Designing a Minibinder Against an MD-2-Related Lipid-Recognition Protein

A binding site built from strands and loops poses a mixed chemical problem: nonpolar side chains offer surface to cover, while nearby charges and backbone groups need partners if they lose their water. The site considered here, on an MD-2-related lipid-recognition domain-containing protein from Araneoidea spiders, has all of these. The starting binder is a helical protein of 77 residues.

Target sequence: MLLKGCIFFLVIAYASSEYVNTFDCPNVTAHSKDVLMQVSDCKASDSHCPLYQGKTHKVIFNFVMLKNYTGKIDFRVFGVFEKFTVPYRGKADAFENATYIDNGEKLKDAGIFLTNRPIRHESEFAVSPNYPKINLKVRFSIVERRTKEVLMCREVPVGIQSPPTEANAV

Starting binder sequence: QFKLLEELGLNPGDFFYVMAHIVTMIFRGIEKPSTELIEDILEYLRELLEEVKDDEDKRSVVEKVIEALEEELKKRQ

A model of the two together, with the target as the first chain:
């Protein structure tokens, strides 16, 4: 019946997102460095991150500030078309979803974006079932409200598309 | 106002949805929109502009799309 009593060990691969390819925002000087981005369901080999209609994608940034920032700091997301930049939603408080990587301290408790400490910022990008199936860039930015100074700004090529039917089988 | 959005098949509650569809339909579509459709969209956008005039980001893109549509109509004269 069984040829051999071999124990097959499956290597448990961590379900981790790869760092995706991003671009600097044009005509913007961002006061951060070492910016890394992850998008759920997106691979480093994808020329366009798939954004699935009816799904919410997790978006994670890791970065280091070059200057200290406090006060009102806005997180803003836009769809970038060739000639037009369309806001995705209203601005959000950038402190709410940010942590210092070294100790897990929440930036909303610290009250400041400190220089030289790696920061993780998490957000969500909800894709309506009715969004058009198009390729565009999505721009993610963190901006100090009073001065308009840019803490972080990256663009990522995306393709809005139908979700995979077999992959979503439950 | 909701009547116009229903006639165009647009969701009035989602600014990105509305603008992404307008930009895609007019500037990325396979078929060129009719002059009548452009004029209907302009009327809607002028009303939308009043609703979003205090939101700098939304106002800016609505103004730019209006300008682009007005230029297209001028070319068709």
């Amino acid at each position: 019946m069984l040829l051999k009593g071999c124990i097959f060990f499956l290597v448990i691969a961590y379900a981790s997102s790869e760092y995706v390819n991003t671009f600097d925002c044009p005509n913007v000087t961002a006061h951060s460095k070492d910016v890394l981005m992850q998008v759920s369901d997106c691979k480093a080999s994808d020329s366009h991150c798939p954004l699935y209609q009816g799904k919410t994608h997790k978006v994670i940034f890791n970065f280091v500030m070059l200057k200290n920032y406090t006060g009102k700091i806005d997180f803003r997301v836009f769809g970038v078309f060739e000639k037009f930049t369309v806001p995705y939603r209203g601005k959000a408080d950038a402190f709410e979803n940010a942590t210092y990587i070294d100790n897990g301290e929440k930036l909303k408790d610290a009250g400041i974006f400190l220089t030289n400490r790696p920061i993780r910022h998490e957000s969500e990008f909800a894709v309506s079932p009715n969004y058009p199936k198009i390729n565009l860039k999505v721009r993610f930015s963190i901006v100090e409200r009073r001065t308009k100074e840019v803490l972080m700004c990256r663009e990522v090529p995306v393709g809005i598309q139908s979700p995979p039917t077999e992959a979503n089988a439950v | 106002q909701f009547k116009l959005l229903e006639e165009l098949g647009l969701n009035p509650g989602d600014f990105f949805y509305v603008m992404a569809h307008i930009v895609t339909m007019i500037f990325r579509g396979i078929e060129k929109p009719s002059t009548e459709l452009i004029e209907d969209i302009l009327e809607y956008l002028r009303e939308l502009l009043e609703e979003v005039k205090d939101d700098e980001d939304k106002r800016s893109v609505v103004e730019k799309v209006i300008e682009a549509l007005e230029e297209e109509l001028k070319k068709r004269q």

All structures and outcomes here are computed predictions, and binding has not been measured.

In the starting model, binder helix 2 lies across target Phe81, Phe84, Val86 and the loop from Asn130 to Ile134. Helix 4 meets target Arg76, Phe78 and the stretch from Phe84 to Pro87. Each variant is made from, and compared with, the best design so far, called the reference.

1. F16I ranks far lower than the starting design. Binder Phe16, on helix 2, nestles among target Gly79, Phe81, Val86, Tyr88 and Tyr131, whereas the isoleucine variant cannot be placed reliably on the target. A shorter, branched side chain probably cannot fill this largely aromatic hollow as a flat ring does. Phenylalanine stays.

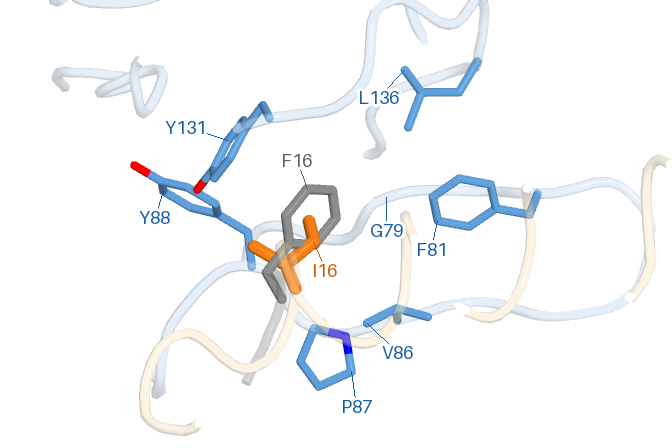
F16I, with the old side chain in gray, the new one in orange, and target residues including Phe81, Val86, Tyr88 and Tyr131 in blue. Each close-up shows one of several predicted models, with close polar atoms joined by dashes; the discussion ignores those that don't recur across predictions.

2. Y17L+D57N comes out far behind in the prediction. Leucine on helix 2 keeps the tyrosine's contacts with target Asn130 and Tyr131. On helix 4, binder Asp57 forms a salt bridge with target Arg76 and rests against Phe78 and Pro87, but neutral asparagine only grazes Arg76, and the binder shifts position. Those lost contacts may contribute, although the effects of the two substitutions cannot be separated. Neither is kept.

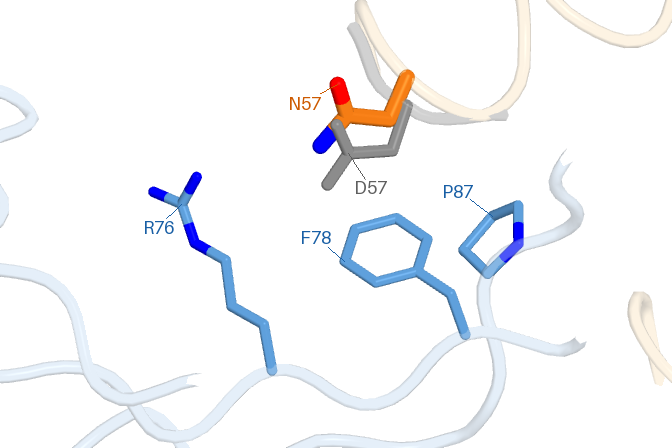
D57N beside target Arg76, Phe78 and Pro87.

3. With D57R, the design ranks far lower. The binder's acidic partner for target Arg76 becomes a long, positively charged residue, and no dependable arrangement of the complex emerges. Repulsion between the two arginines is a plausible cause, and the starting design remains the reference.

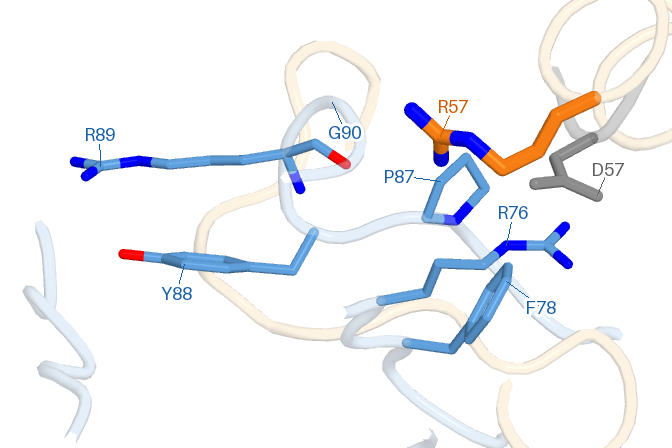
D57R laid onto the reference pose, near target Arg76, Phe78, Pro87 and Arg89.

4. F27E ranks higher. Binder Phe27, on helix 2, leans on target Phe84. Glutamate preserves that contact and adds hydrogen bonds to the backbone of target Glu82 and Lys83. A carboxylate is a good acceptor for a loop's exposed amide groups, and this seems to outweigh two costs: it lies near the like charge of target Glu82, and binder Arg28 loses its salt bridge to that residue. This variant becomes the reference.

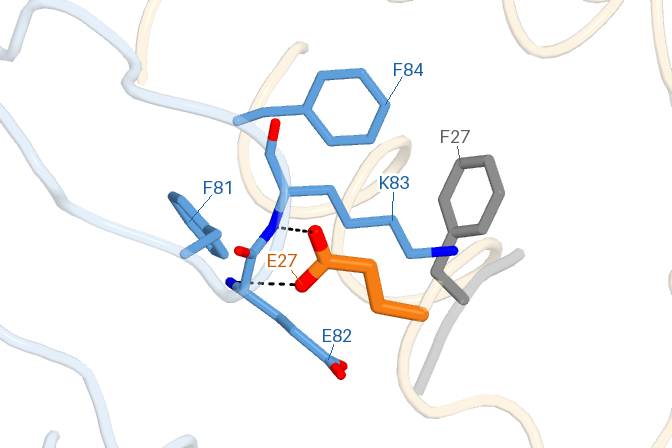
F27E at the target loop from Phe81 to Phe84.

5. The pair L4F+Y17A comes out ahead in the prediction. Binder position 4, on helix 1, has no lasting target contact with either side chain. At position 17, alanine still touches target Tyr131 but no longer reaches Asn130. Elsewhere, the backbone of binder Gly9 gains a hydrogen bond to target Asn130, binder Asp14 gains one to target Ser128, and binder Val61 meets target Phe84. Removing the bulky ring may let the binder's loop settle closer, though Phe4 could also act through the fold. Both substitutions join Glu27 in the reference.

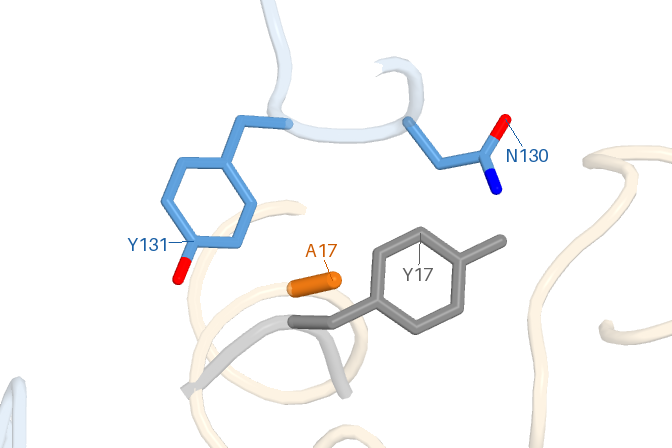
Y17A next to target Asn130 and Tyr131.

6. A20N+H21F falls far behind the reference. On helix 2, Asn20 retains alanine's contacts with target Phe81 and Pro132, placing a polar amide against nonpolar rings. Binder His21 hydrogen-bonds to the backbone of target Asn130 and lies against Pro132, and phenylalanine does neither. Binder Gly9, Phe16 and Val61 also lose contacts. Crowding at position 20 or a poor fit at 21 could be responsible, and both substitutions are dropped.

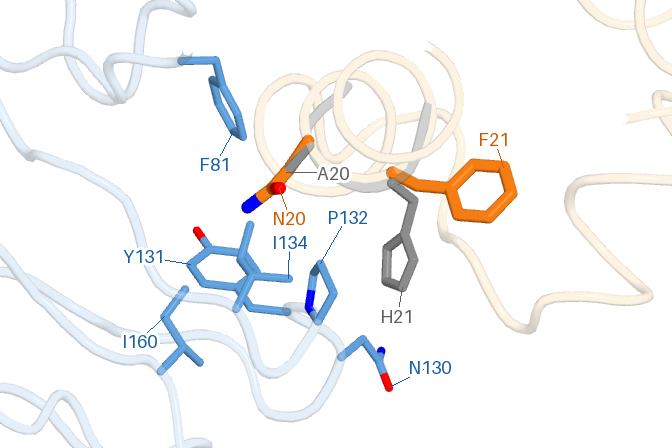
A20N+H21F among target residues including Phe81, Asn130, Pro132 and Ile134.

7. A17M leaves the ranking about where it is. Methionine extends from the binder to target Asn130 as well as Tyr131, while binder Asp14 loses its hydrogen bond to target Ser128. The added packing and the lost bond may offset each other, and Ala17 stays.

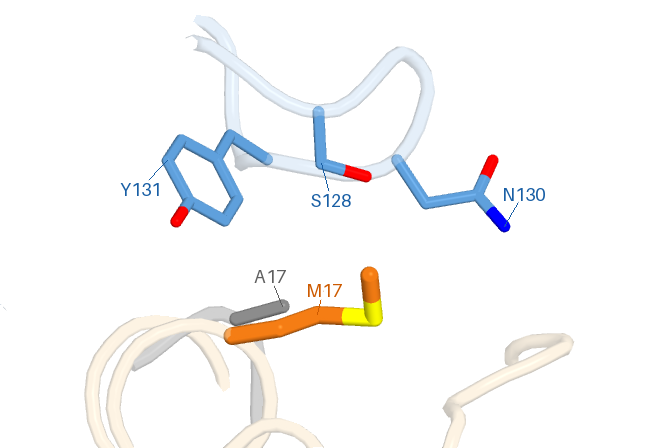
A17M near target Ser128, Asn130 and Tyr131.

8. F15I ranks about level with the reference. Binder Phe15, on helix 2, covers target Val86 and Pro87, whereas isoleucine makes no consistent contact. Binder Phe16 also loses touch with target Phe81. The ring at position 15 thus appears more dispensable than its neighbor, although the reference keeps it.

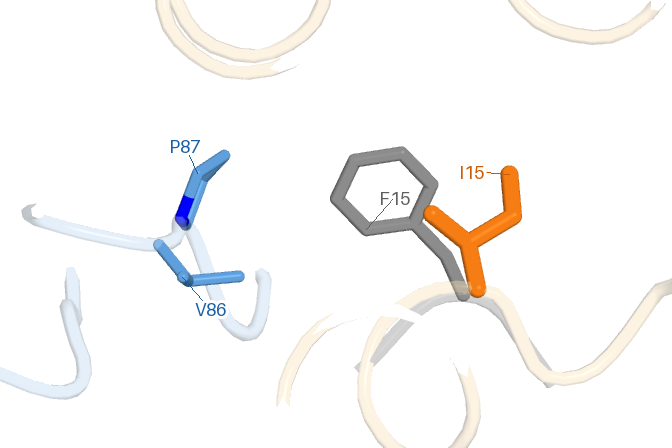
F15I beside target Val86 and Pro87.

9. K64Y+A68L comes out roughly even. On helix 4, tyrosine takes over lysine's contact with target Phe84, and leucine reaches this ring where alanine only brushes it. Binder Val23 and Ile26 gain packing, but binder Val61 parts from target Phe84 and Val86, and binder Glu27 loses a hydrogen bond to the target Phe84 backbone. The extra bulk seems merely to redistribute contacts, and it is not adopted.

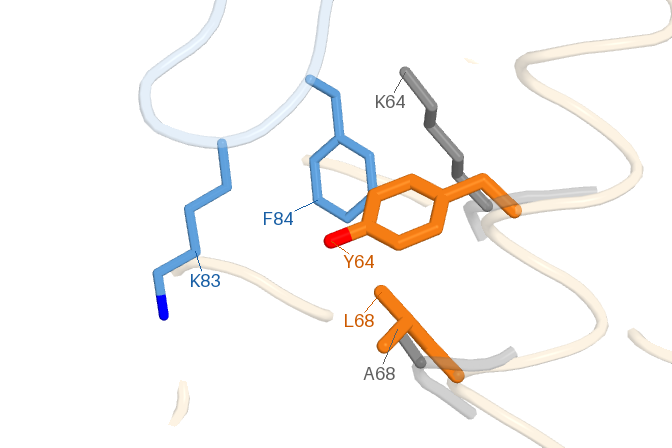
K64Y+A68L around target Lys83 and Phe84.

10. For K58R, the prediction is essentially unchanged. Lysine and arginine at this helix 4 position both lie against target Pro87, as might be expected of two long, positively charged side chains. Lysine is retained.

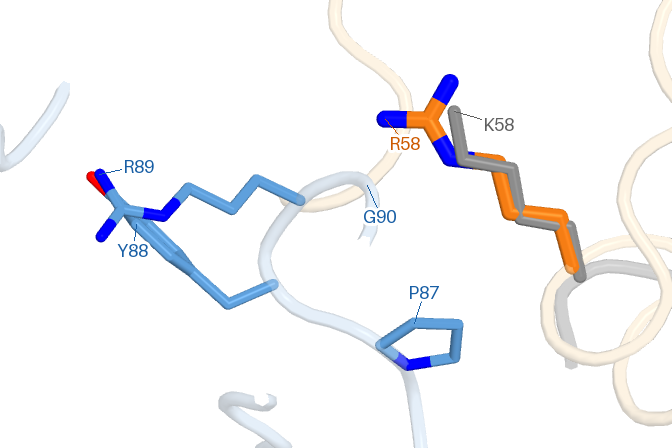
K58R near the target segment from Pro87 to Gly90.

11. A17I+K58S ranks alongside the reference. Isoleucine touches target Ser128, Asn130 and Tyr131, while the hydrogen bond from binder Asp14 to target Ser128 disappears, as it does with methionine. The short serine only skims target Arg76 and Pro87, and binder Asp55 gains a salt bridge to that arginine. Gains and losses may balance, and neither substitution is carried forward.

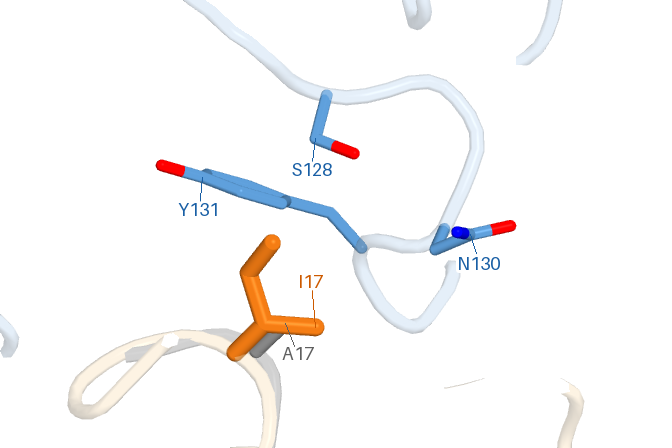
A17I against target Ser128, Asn130 and Tyr131.

12. T24A+D57E comes out neither ahead nor behind. Binder Thr24, on helix 2, has only glancing contacts, and alanine there rests on target Ile134. Glutamate at binder position 57 preserves both the salt bridge to target Arg76 and the contact with Phe78, suggesting room for a longer acid. Binder Asp14, Phe15 and Phe16 lose some contact without evident net cost. The reference stands.

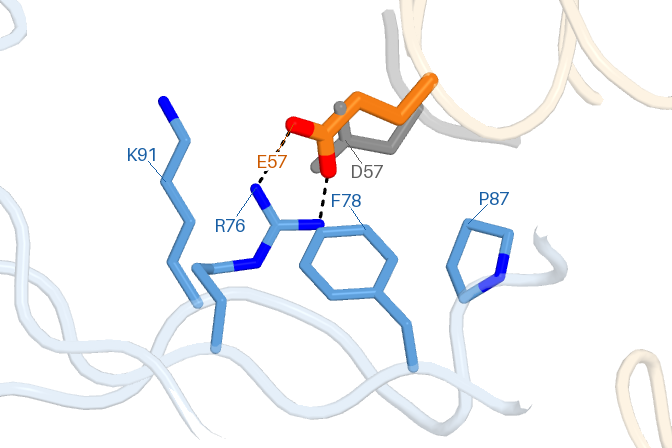
D57E with target Arg76, Phe78, Pro87 and Lys91.

13. With G9H+H21T, the rank stays about the same. Binder Gly9, in a loop, and His21 each hydrogen-bond to target Asn130, whereas His9 hardly reaches that residue and Thr21 only grazes target Pro132. Binder Ala17 picks up contact with target Asn130, while binder Phe16 and Glu27 lose some of theirs. The contacts do not explain why so much is tolerated, but the result suggests that losing histidine's hydrogen bond is not enough to account for variant 6. Neither substitution is kept.

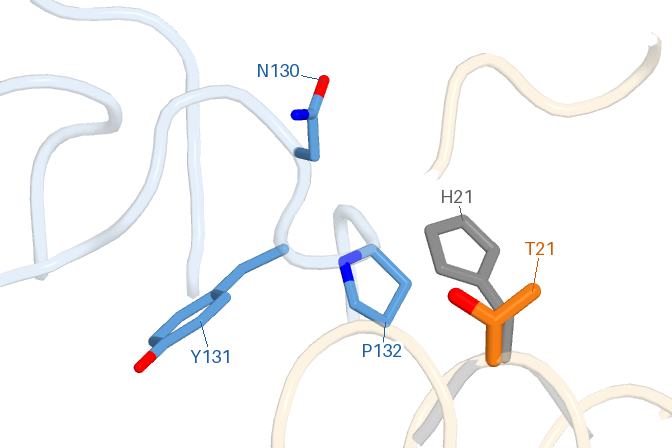
H21T beside target Asn130, Tyr131 and Pro132.

14. H21R is on a par with the reference. Arginine reproduces histidine's hydrogen bond to the target Asn130 backbone and its packing against Pro132, and binder Ala17 gains contact with target Asn130. Either side chain can donate to a carbonyl, which probably explains the easy exchange. Histidine remains.

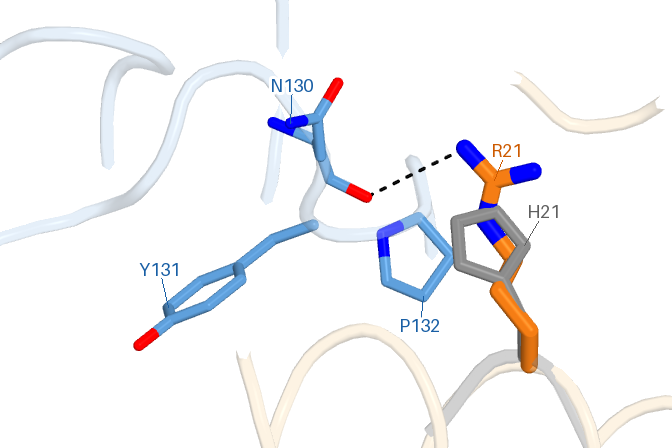
H21R at the target loop containing Asn130, Tyr131 and Pro132.

15. D40E makes no appreciable difference to the ranking. Binder position 40 lies on helix 3, where neither acid has a persistent target contact. The substitution conserves charge away from the interface and is not retained.

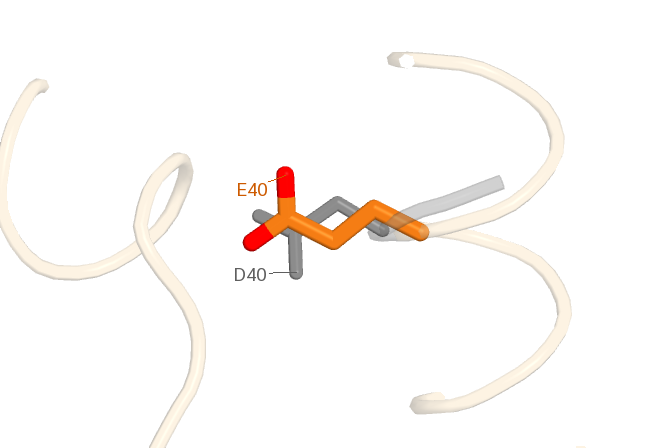
D40E, with no target residue close enough to be drawn.

16. D57Y comes out about even in the prediction. Tyrosine gives up aspartate's salt bridge but lies against both target Arg76 and Phe78. An aromatic ring can pair favorably with a guanidinium group or another ring, so packing may replace the ionic attraction. A negative charge is apparently not required in this reference, though binder Asp57 stays.

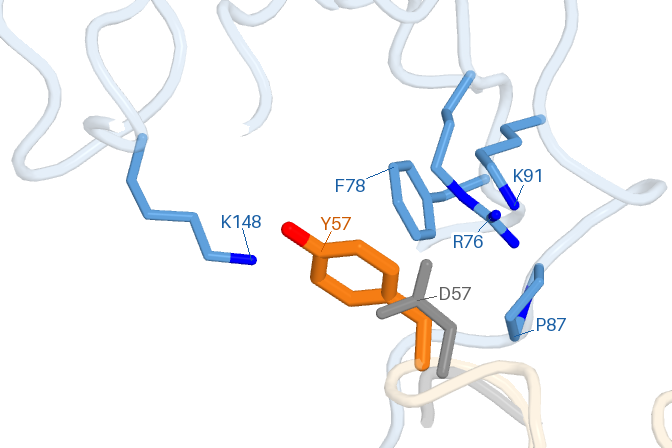
D57Y among target residues including Arg76, Phe78 and Pro87.

17. K58I ranks much as the reference does. Isoleucine maintains the contact with target Pro87, which suggests that lysine makes it through its hydrocarbon stem. Binder Glu27 loses its packing against target Lys83 and its hydrogen bond to the Phe84 backbone, with no clear penalty. Lysine is kept.

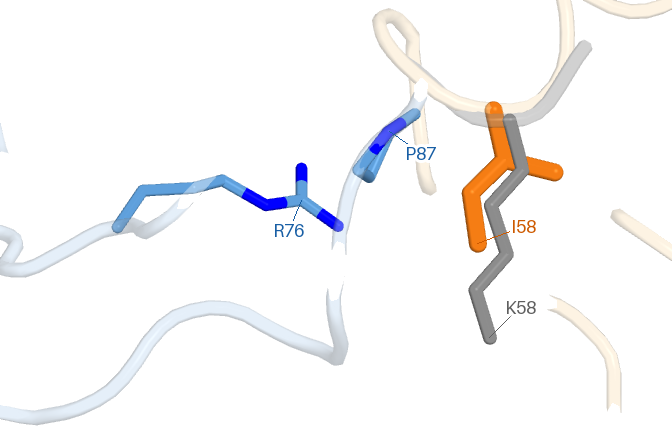
K58I near target Arg76 and Pro87.

18. V23I also comes out about level. On helix 2, both side chains touch target Phe81 and Phe84, so the extra carbon finds no new partner. Binder Thr24 gains packing against target Ile134, while binder Glu27 and Val61 lose some contacts. Valine stays.

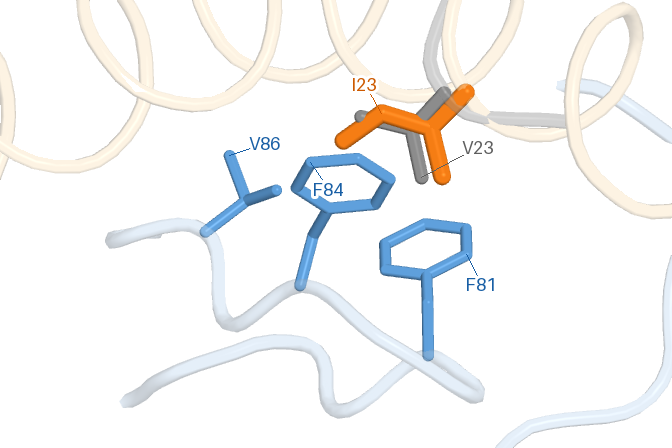
V23I beside target Phe81, Phe84 and Val86.

The best design overall is variant 5, which carries L4F+Y17A+F27E. It ranks far higher than the start, and its interface is predicted with confidence.

Final binder sequence: QFKFLEELGLNPGDFFAVMAHIVTMIERGIEKPSTELIEDILEYLRELLEEVKDDEDKRSVVEKVIEALEEELKKRQ

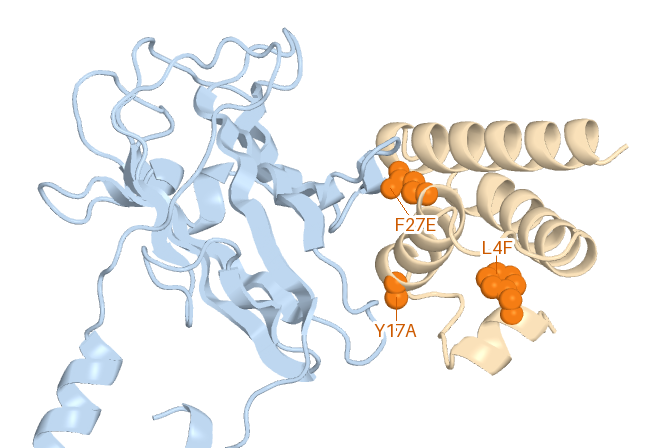
The final complex, with the target in pale blue, the binder in pale orange, and the side chains changed by L4F+Y17A+F27E as orange spheres.

The predictions favor a binder whose helix 2 sets a phenylalanine at position 16 among target Phe81, Val86, Tyr88 and Tyr131, and a glutamate at position 27 against the target backbone from Glu82 to Phe84. Compact nonpolar side chains at binder positions 20, 23, 61 and 65 complete the modelled packing, and more bulk around target Phe84 brings no gain. Alanine at binder position 17 is favored over tyrosine when accompanied by Phe4, with methionine or isoleucine also accommodated. Facing target Arg76, binder position 57 accepts an acid or a tyrosine, while positions 15 and 58 tolerate the replacements tried and position 21 accepts other polar residues.

The predictions argue against isoleucine at binder position 16 and arginine at 57. They also disfavor Y17L+D57N and A20N+H21F, although in neither pair can the loss be assigned to a single substitution.